A tyrosine, one of only two in the chain, sits on a strand just beyond a short helix rich in arginine and lysine, bringing an aromatic ring close to positive charge. It belongs to our target, ferrous iron transport protein A from Planctomycetota.

Target sequence: MSQTVSPTPAPDTPDLTGLTPMHQLKTHQVAEIKYVDASHDDIARLKSMGICQGRRIQLIQAGDPLILKVVGVRIGVSARLAKRVYAEPCCSSGKKC

Starting nanobody (VHH): QVQLQESGGGLVQPGGSLRLSCAASGRTDSIDTMSWFRQAPGKEREFVATALWRSGATFYADSVQGRFTVSRDNAKNTVYLQMNSLKPEDTAVYYCAIDLYDSSELTPDYWGQGTQVTVSS

Modelled complex:
Amino acid sequence: MSQTVSPTPAPDTPDLTGLTPMHQLKTHQVAEIKYVDASHDDIARLKSMGICQGRRIQLIQAGDPLILKVVGVRIGVSARLAKRVYAEPCCSSGKKC
Amino acid sequence: QVQLQESGGGLVQPGGSLRLSCAASGRTDSIDTMSWFRQAPGKEREFVATALWRSGATFYADSVQGRFTVSRDNAKNTVYLQMNSLKPEDTAVYYCAIDLYDSSELTPDYWGQGTQVTVSS
């Protein structure tokens, strides 16, 4: 068992512990995007919308599509694409993480 | 369509270990993630752990970090949950769930039937 147990992570695969898929953020929650697990085409689409690693976002409306606030602008992101994005939630109630 | 079968649940003393398995069968060519959730009596189902199929990355709920390890065997379409240092609060029905790539669903696409884990003196 132990010799066949763990899949070897790909090089540069980050530890995603503590992150939340973007479609599972709570309404009004602020988070920082930490990882995107997507095909090449979907990564490009997300980047064209301003969704990339390091970006701070706020969930305005959950669902399909999600409505996000990104750099002061509201954008719609399909649930399909939102599920590709992993973010670290900030602390609630106005306290920064 | 995909079918999920959990196994490995049982009764164990605090501090003990169990290993759960979840095997997927059917149309499995589009699996994106396989996850574990659990539901204790009187509580809402909660996230436990996920294995991402493409990257191999894993992540865990805070309550199990450091004690539980998820792993996958893509050739067998199977995910495992190694549970160490078990506590009474880990008592729950454990569910396996999968998401398919390109799904627009906000919840997992398929769920297993669950396997009971009981941690008691």
């Amino acid at each position: 068992m132990s010799q066949t147990v763990s899949p070897t992570p790909a090089p540069d695969t980050p530890d995603l512990t503590g992150l939340t898929p973007m479609h599972q953020l709570k309404t009004h929650q602020v988070a920082e995007i930490k990882y995107v697990d997507a095909s090449h085409d979907d990564i490009a689409r997300l980047k064209s919308m301003g969704i990339c690693q390091g970006r701070r976002i706020q969930l305005i409306q959950a669902g399909d599509p999600l409505i996000l606030k990104v750099v002061g602008v509201r954008i719609g992101v399909s649930a399909r694409l939102a599920k590709r994005v992993y973010a670290e939630p900030c602390c609630s109630s106005g306290k920064k993480c | 369509q995909v079918q999920l079968q959990e196994s490995g649940g049982g009764l164990v003393q605090p501090g003990g270990s169990l290993r759960l398995s979840c095997a997927a069968s059917g149309r499995t060519d589009s699996i994106d993630t396989m996850s574990w959730f659990r539901q204790a009596p009187g509580k809402e189902r909660e996230f436990v752990a996920t294995a991402l199929w493409r990257s191999g990355a894993t992540f865990y709920a805070d309550s199990v970090q450091g004690r539980f390890t998820v792993s996958r065997d893509n050739a067998k379409n199977t995910v495992y949950l190694q549970m160490n240092s078990l506590k009474p609060e880990d008592t729950a029905v454990y569910y396996c769930a999968i998401d398919l790539y390109d799904s627009s669903e906000l919840t997992p696409d398929y769920w297993g039937q669950g396997t009971q884990v009981t941690v008691s003196s």

Every structure here is predicted, and each verdict on binding is computed from those models rather than measured. Nanobody residues are numbered sequentially along the chain. Each trial modifies the parent sequence, meaning the best design so far. At first that is the starting nanobody, which the models cannot place on the target with confidence.

## Trial 1: positions 55 and 58

Together, p.Ser55Ile and p.Thr58Val in CDR2 are predicted to bind worse. Both exchange a hydroxyl-bearing side chain for a branched hydrocarbon. Neither design has a reliable pose, so I cannot trace the loss to a contact or to either substitution.

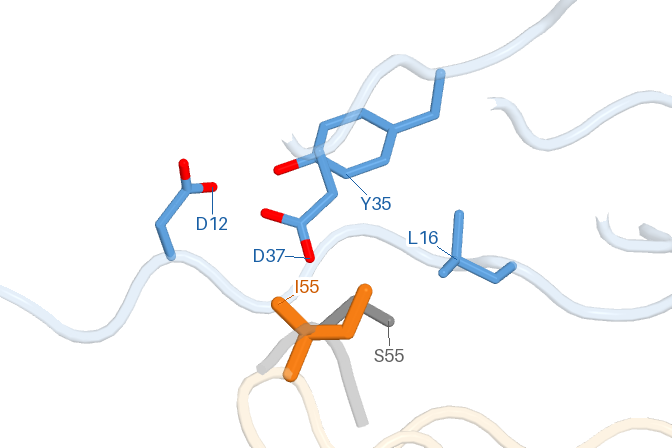
The p.Ser55Ile site near target Asp12, Leu16, Tyr35 and Asp37, with the old binder laid onto the new pose, the old side chain gray, the new one orange and target residues blue. Only one of the repeated predictions is pictured each time, with dashes for its possible hydrogen bonds; the text follows the consensus of the predictions, so the two can differ.

## Trial 2: position 103

In CDR3, p.Ser103Asn gives a predicted loss. The amide keeps the position polar while adding bulk, but the nanobody's placement remains too uncertain to say why that matters.

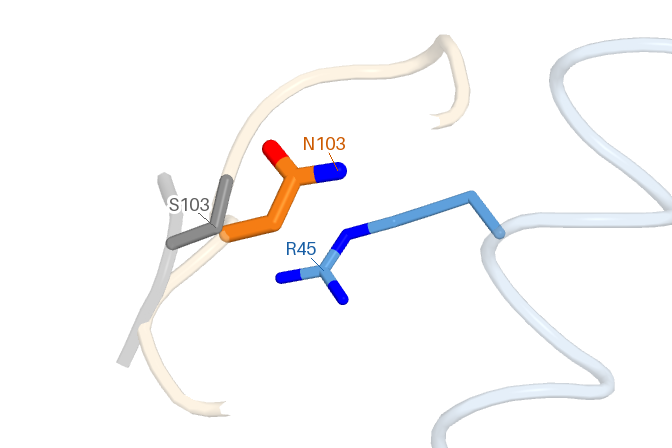
The p.Ser103Asn site near target Arg45, with the old binder laid onto the new pose.

## Trial 3: position 101

The CDR3 substitution p.Tyr101Phe is computed to be unfavorable. It keeps the ring and removes only the hydroxyl. A lost hydrogen bond is conceivable, though there is no trustworthy complex in which to check.

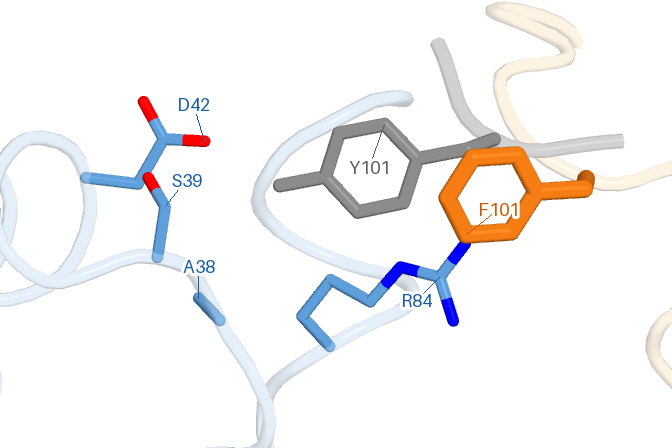
The p.Tyr101Phe site with target Ala38, Ser39, Asp42 and Arg84.

## Trial 4: position 54

With p.Arg54Phe, the modelled interface deteriorates. CDR2 trades a flexible cation for an aromatic ring and still finds no definite seat on the target.

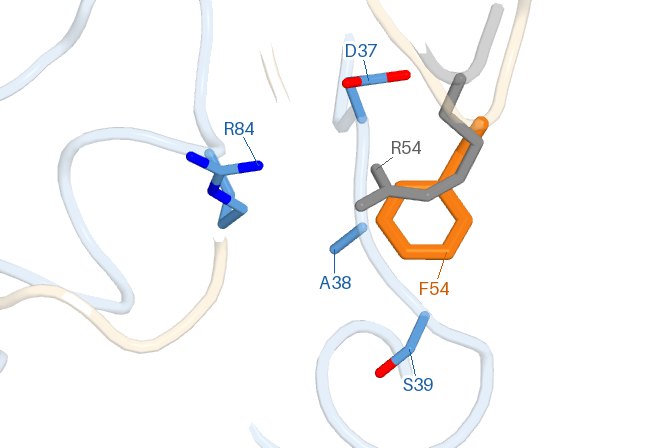
The p.Arg54Phe site with target Asp37, Ala38, Ser39 and Arg84.

## Trial 5: position 104

Putting a large ring into CDR3 through p.Ser104Tyr is expected to hurt. Docking stays ambiguous, so the contacts offer no explanation.

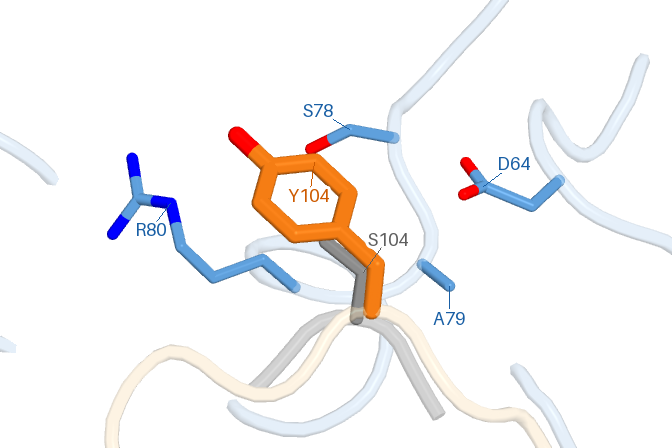
The p.Ser104Tyr site with target Asp64, Ser78, Ala79 and Arg80.

## Trial 6: position 54

The conservative CDR2 substitution p.Arg54Lys is predicted to bind worse. Lysine retains the charge but lacks the flat guanidinium group. Charge alone seems not to replace arginine, although the pose is again unresolved.

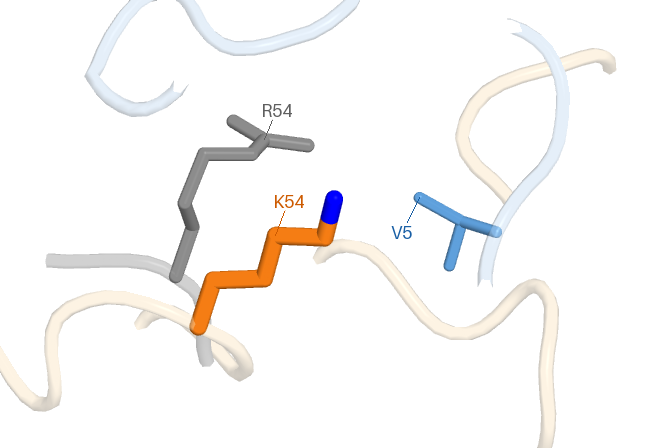
The p.Arg54Lys site near target Val5, with the old binder laid onto the new pose.

## Trial 7: position 103

A predicted loss follows p.Ser103Val. This branched, nonpolar CDR3 side chain shares only its greater size with the asparagine tried earlier, and without a dependable pose I cannot say whether size is the cause.

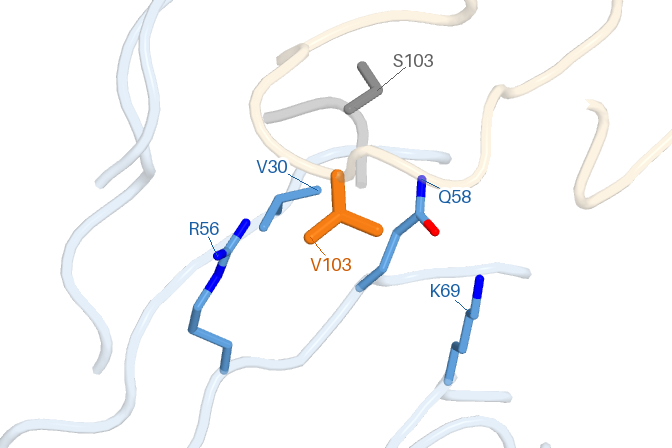
The p.Ser103Val site near target Val30, Arg56, Gln58 and Lys69, with the old binder laid onto the new pose.

## Trial 8: position 104

The substitution p.Ser104Asp is computed to be unfavorable. It adds negative charge to an already acidic CDR3 and leaves the binding mode undetermined. The starting nanobody is still the parent sequence.

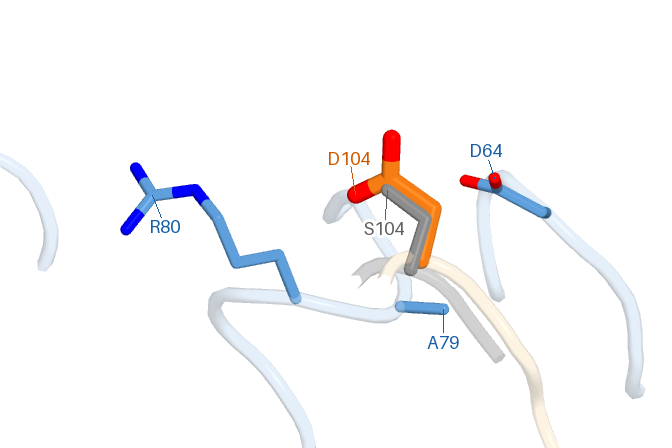
The p.Ser104Asp site with target Asp64, Ala79 and Arg80.

## Trial 9: position 59

With p.Phe59Arg in CDR2, the modelled interface improves greatly. The nanobody now takes a confident pose, in which Arg59 lies against target Leu16, Pro21 and Tyr86 and hydrogen-bonds to the backbone of target Leu19. Arginine probably suits this patch because its long stem can cover nonpolar surface while its tip donates a hydrogen bond, which phenylalanine cannot do. This becomes the parent sequence.

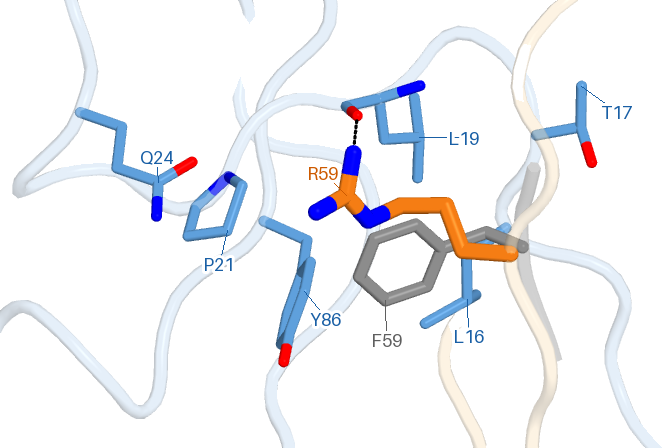
The p.Phe59Arg site with target Leu16, Thr17, Leu19, Pro21, Gln24 and Tyr86.

## Trial 10: position 58

Next door in CDR2, p.Thr58Arg leaves predicted binding essentially unchanged. Threonine and arginine both pair their main chain with that of target Pro14 and Leu16. Arginine also reaches target Gln3, to no evident benefit. This position appears to work through its backbone, and the parent sequence keeps threonine.

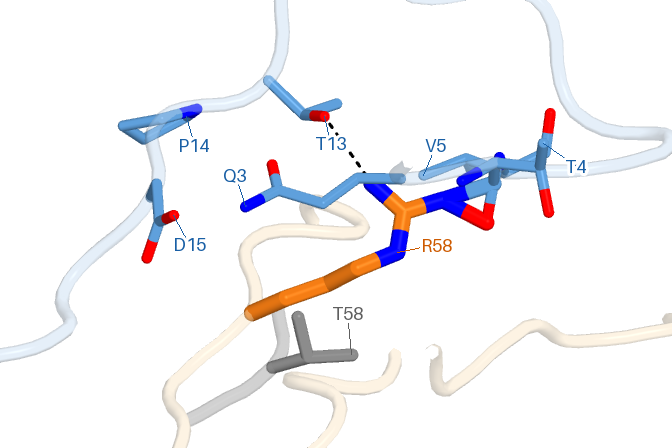
The p.Thr58Arg site with target Gln3, Thr4, Val5, Thr13, Pro14 and Asp15.

## Trial 11: positions 101 and 104

Combining p.Tyr101His and p.Ser104Gly in CDR3 produces a large predicted loss. Tyr101 grazes target Arg84, whereas histidine holds no lasting contact. Ser104 brushes target Asp64, Ala79, Arg80 and Lys83, and glycine loses the touch on Lys83. Elsewhere the changes look helpful: nanobody Asp99 gains a salt bridge to target Lys83, and nanobody Asp32 settles against target Arg84, away from the like charge of target Asp37. These contacts do not account for so large a loss, and neither substitution is isolated.

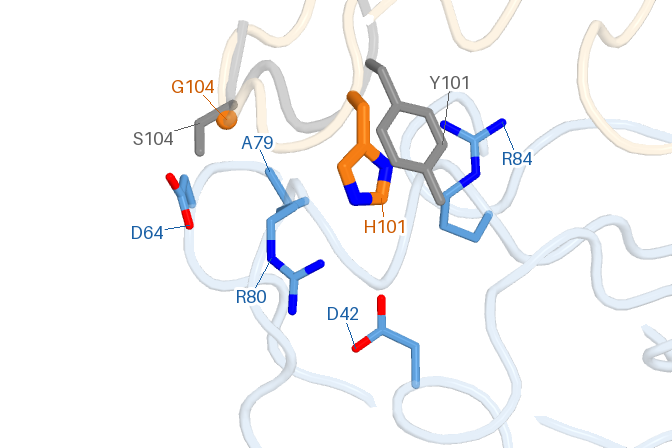
The p.Tyr101His and p.Ser104Gly sites with target Asp42, Asp64, Ala79, Arg80 and Arg84.

## Trial 12: position 106

The CDR3 substitution p.Leu106Pro is expected to hurt. Leucine rests on target His23 and Gly63, and proline gives that up for a backbone hydrogen bond to target Gln24. Nanobody Arg59 also leaves target Pro21, and the salt bridge from nanobody Asp102 to target Arg80 breaks. Target Lys83 loses nanobody Glu105 as a partner but gains Asp32 and Leu100. I suspect that proline both removes useful packing and reshapes the loop.

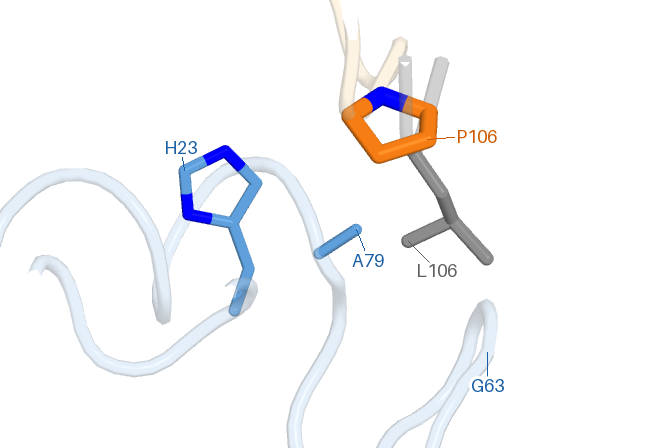
The p.Leu106Pro site with target His23, Gly63 and Ala79.

## Trial 13: positions 54 and 104

Pairing p.Arg54Lys in CDR2 with p.Ser104Gly in CDR3 is computed to be unfavorable. Arg54 skims target Asp37, Ala38 and Ser39, while lysine keeps no consistent contact. Gly104 makes the same faint contacts as serine. Lysine's earlier loss makes it a suspect, but that came from a design with no settled pose, and glycine may contribute too.

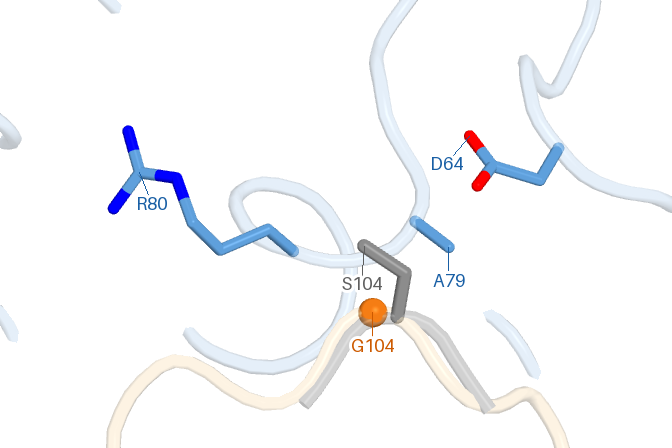
The p.Ser104Gly site with target Asp64, Ala79 and Arg80.

## Trial 14: positions 58 and 104

Together, p.Thr58Arg in CDR2 and p.Ser104Asn in CDR3 yield a predicted gain. Arg58 preserves the main-chain pairing with target Pro14 and Leu16. Where serine only brushes the surface, Asn104 packs against target Asp64 and Arg80 and hydrogen-bonds to the backbone of target Ala79 and Arg80. The gain comes even though nanobody Asp102 loses its salt bridge to that arginine.

Since p.Thr58Arg alone is neutral, asparagine probably deserves the credit. Its amide can donate hydrogen bonds where aspartate cannot, and its length may fit better than that of glycine or tyrosine, though none of those was tested alone in this pose. Both substitutions enter the parent sequence.

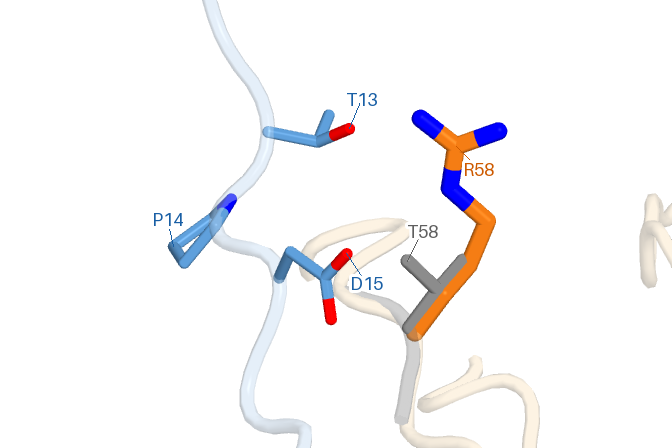
The p.Thr58Arg site with target Thr13, Pro14 and Asp15.

## Trial 15: position 103

With p.Ser103Gly in CDR3, the modelled interface deteriorates sharply. Ser103 hydrogen-bonds through its backbone to target Lys83, and glycine has no persistent contact. Nanobody Tyr101, well seated in the parent sequence, loses its hydrogen bonds to target Ser39 and Asp42 and its packing on target Arg84. Nanobody Glu105 gains packing on target Arg80 and a salt bridge to Lys83, evidently too little to compensate. With asparagine and valine also disfavored earlier, I infer that serine supports a particular loop shape, which glycine's flexibility may undo.

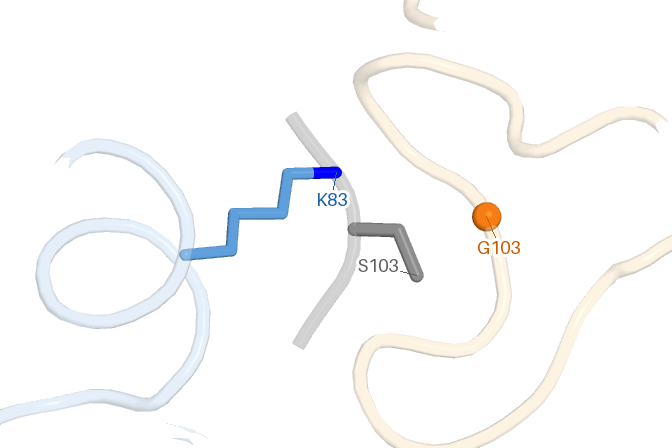
The p.Ser103Gly site with target Lys83.

## Trial 16: position 32

In CDR1, p.Asp32Gly is predicted to bind better. Aspartate forms a salt bridge with target Arg84 but also sits near the negative charge of target Asp37, and glycine only grazes the two. New contacts appear elsewhere: nanobody Leu52 packs against target Tyr35, nanobody Ser55 hydrogen-bonds to target Asp37, and framework Tyr60 meets target Asp15. Relieving the repulsion plausibly lets CDR2 settle, which would outweigh the lost salt bridge. The glycine joins the parent sequence.

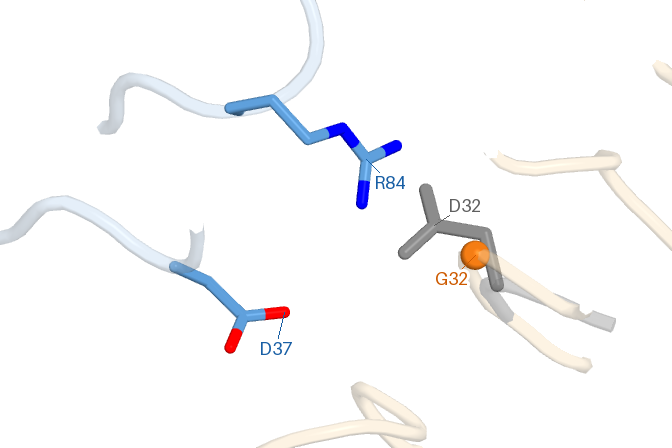
The p.Asp32Gly site with target Asp37 and Arg84.

## Trial 17: position 52

The CDR2 substitution p.Leu52Asp is computed to be strongly unfavorable. Leucine nestles among target Leu16, Tyr35, Asp37 and Tyr86. Aspartate abandons that packing and gains a salt bridge to target Arg84, at the price of sitting near Asp37. Nanobody Arg54 loses target Ala38, and nanobody Ser55 and Ala57 both lose target Tyr35. The likely cost is a charge placed in a largely nonpolar patch, compounded by the kind of repulsion seen at position 32.

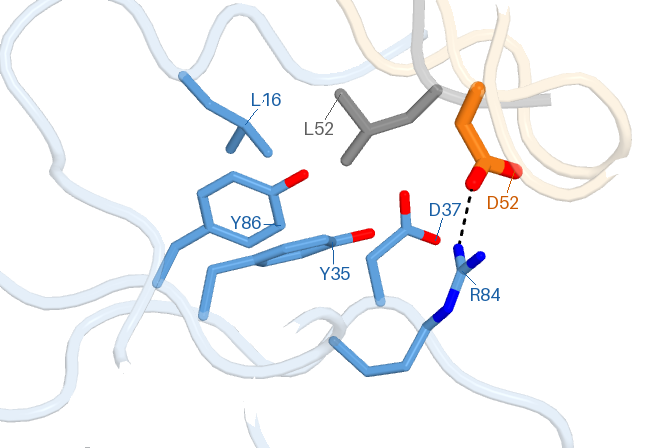
The p.Leu52Asp site with target Leu16, Tyr35, Asp37, Arg84 and Tyr86.

## Trial 18: position 101

In CDR3, p.Tyr101Lys brings a predicted loss. Tyrosine packs against target Ala38, Asp42 and Arg84 and hydrogen-bonds to Asp42 and the backbone of Ser39. Lysine manages only a backbone hydrogen bond to Arg84. CDR2 loosens as well, with Leu52 leaving target Leu16 and Tyr35, and Ser55 releasing target Asp37. The position seems to need both ring and hydroxyl, consistent with the earlier losses for phenylalanine and for the design carrying histidine.

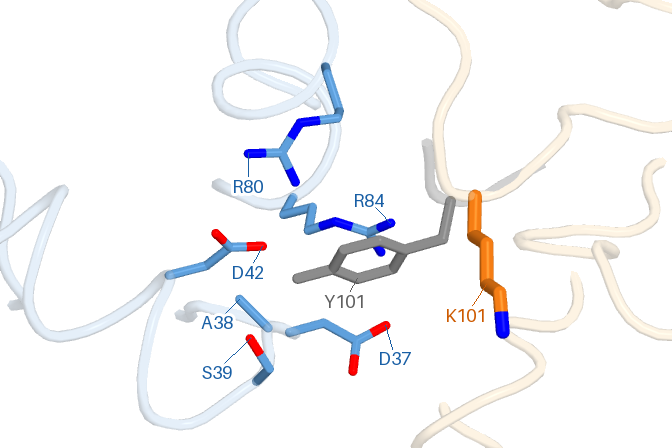
The p.Tyr101Lys site with target Asp37, Ala38, Ser39, Asp42, Arg80 and Arg84.

## What this target wants

The best design is that of trial 16, carrying p.Asp32Gly, p.Thr58Arg, p.Phe59Arg and p.Ser104Asn. It has a confident modelled interface and is predicted to bind far better than the start.

Final sequence: QVQLQESGGGLVQPGGSLRLSCAASGRTDSIGTMSWFRQAPGKEREFVATALWRSGARRYADSVQGRFTVSRDNAKNTVYLQMNSLKPEDTAVYYCAIDLYDSNELTPDYWGQGTQVTVSS

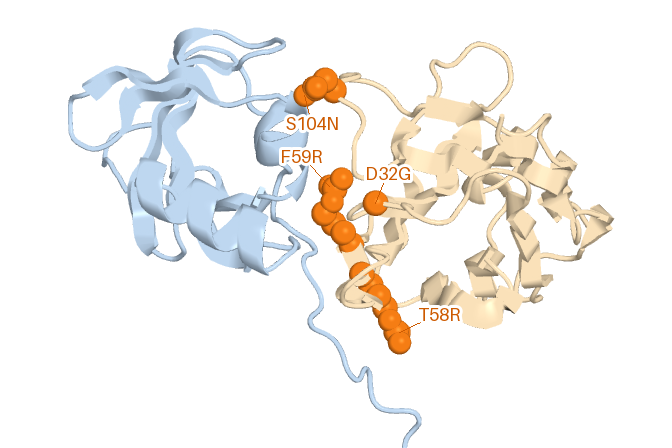
The whole final complex, with the target pale blue, the nanobody pale orange and the side chains that differ from the start as orange spheres.

In CDR2, the predictions favor covering the target patch formed by Leu16, Pro21, Tyr35 and Tyr86. That calls for a nonpolar leucine at nanobody position 52 and an arginine at 59 that both packs and bonds to the target backbone. Position 58 contributes main-chain hydrogen bonds and accepts threonine or arginine. Ser55 bonds to target Tyr35 and Asp37, and Arg54, beside target Ala38 and Ser39, is preferred to lysine or phenylalanine.

In CDR3, the models favor tyrosine at 101 to bridge target Asp42 and Arg84, serine at 103 apparently to hold the loop, a neutral amide at 104 for the backbone of target Ala79 and Arg80, and leucine at 106 against target His23 and Gly63. Nanobody Asp99, never varied, pairs with target Lys83 and Arg84.

The predictions disfavor glycine at 103, proline at 106 and acidic side chains near target Asp37. At both 32 and 52, aspartate wins a salt bridge to target Arg84, yet the design is predicted to bind better with an uncharged residue there.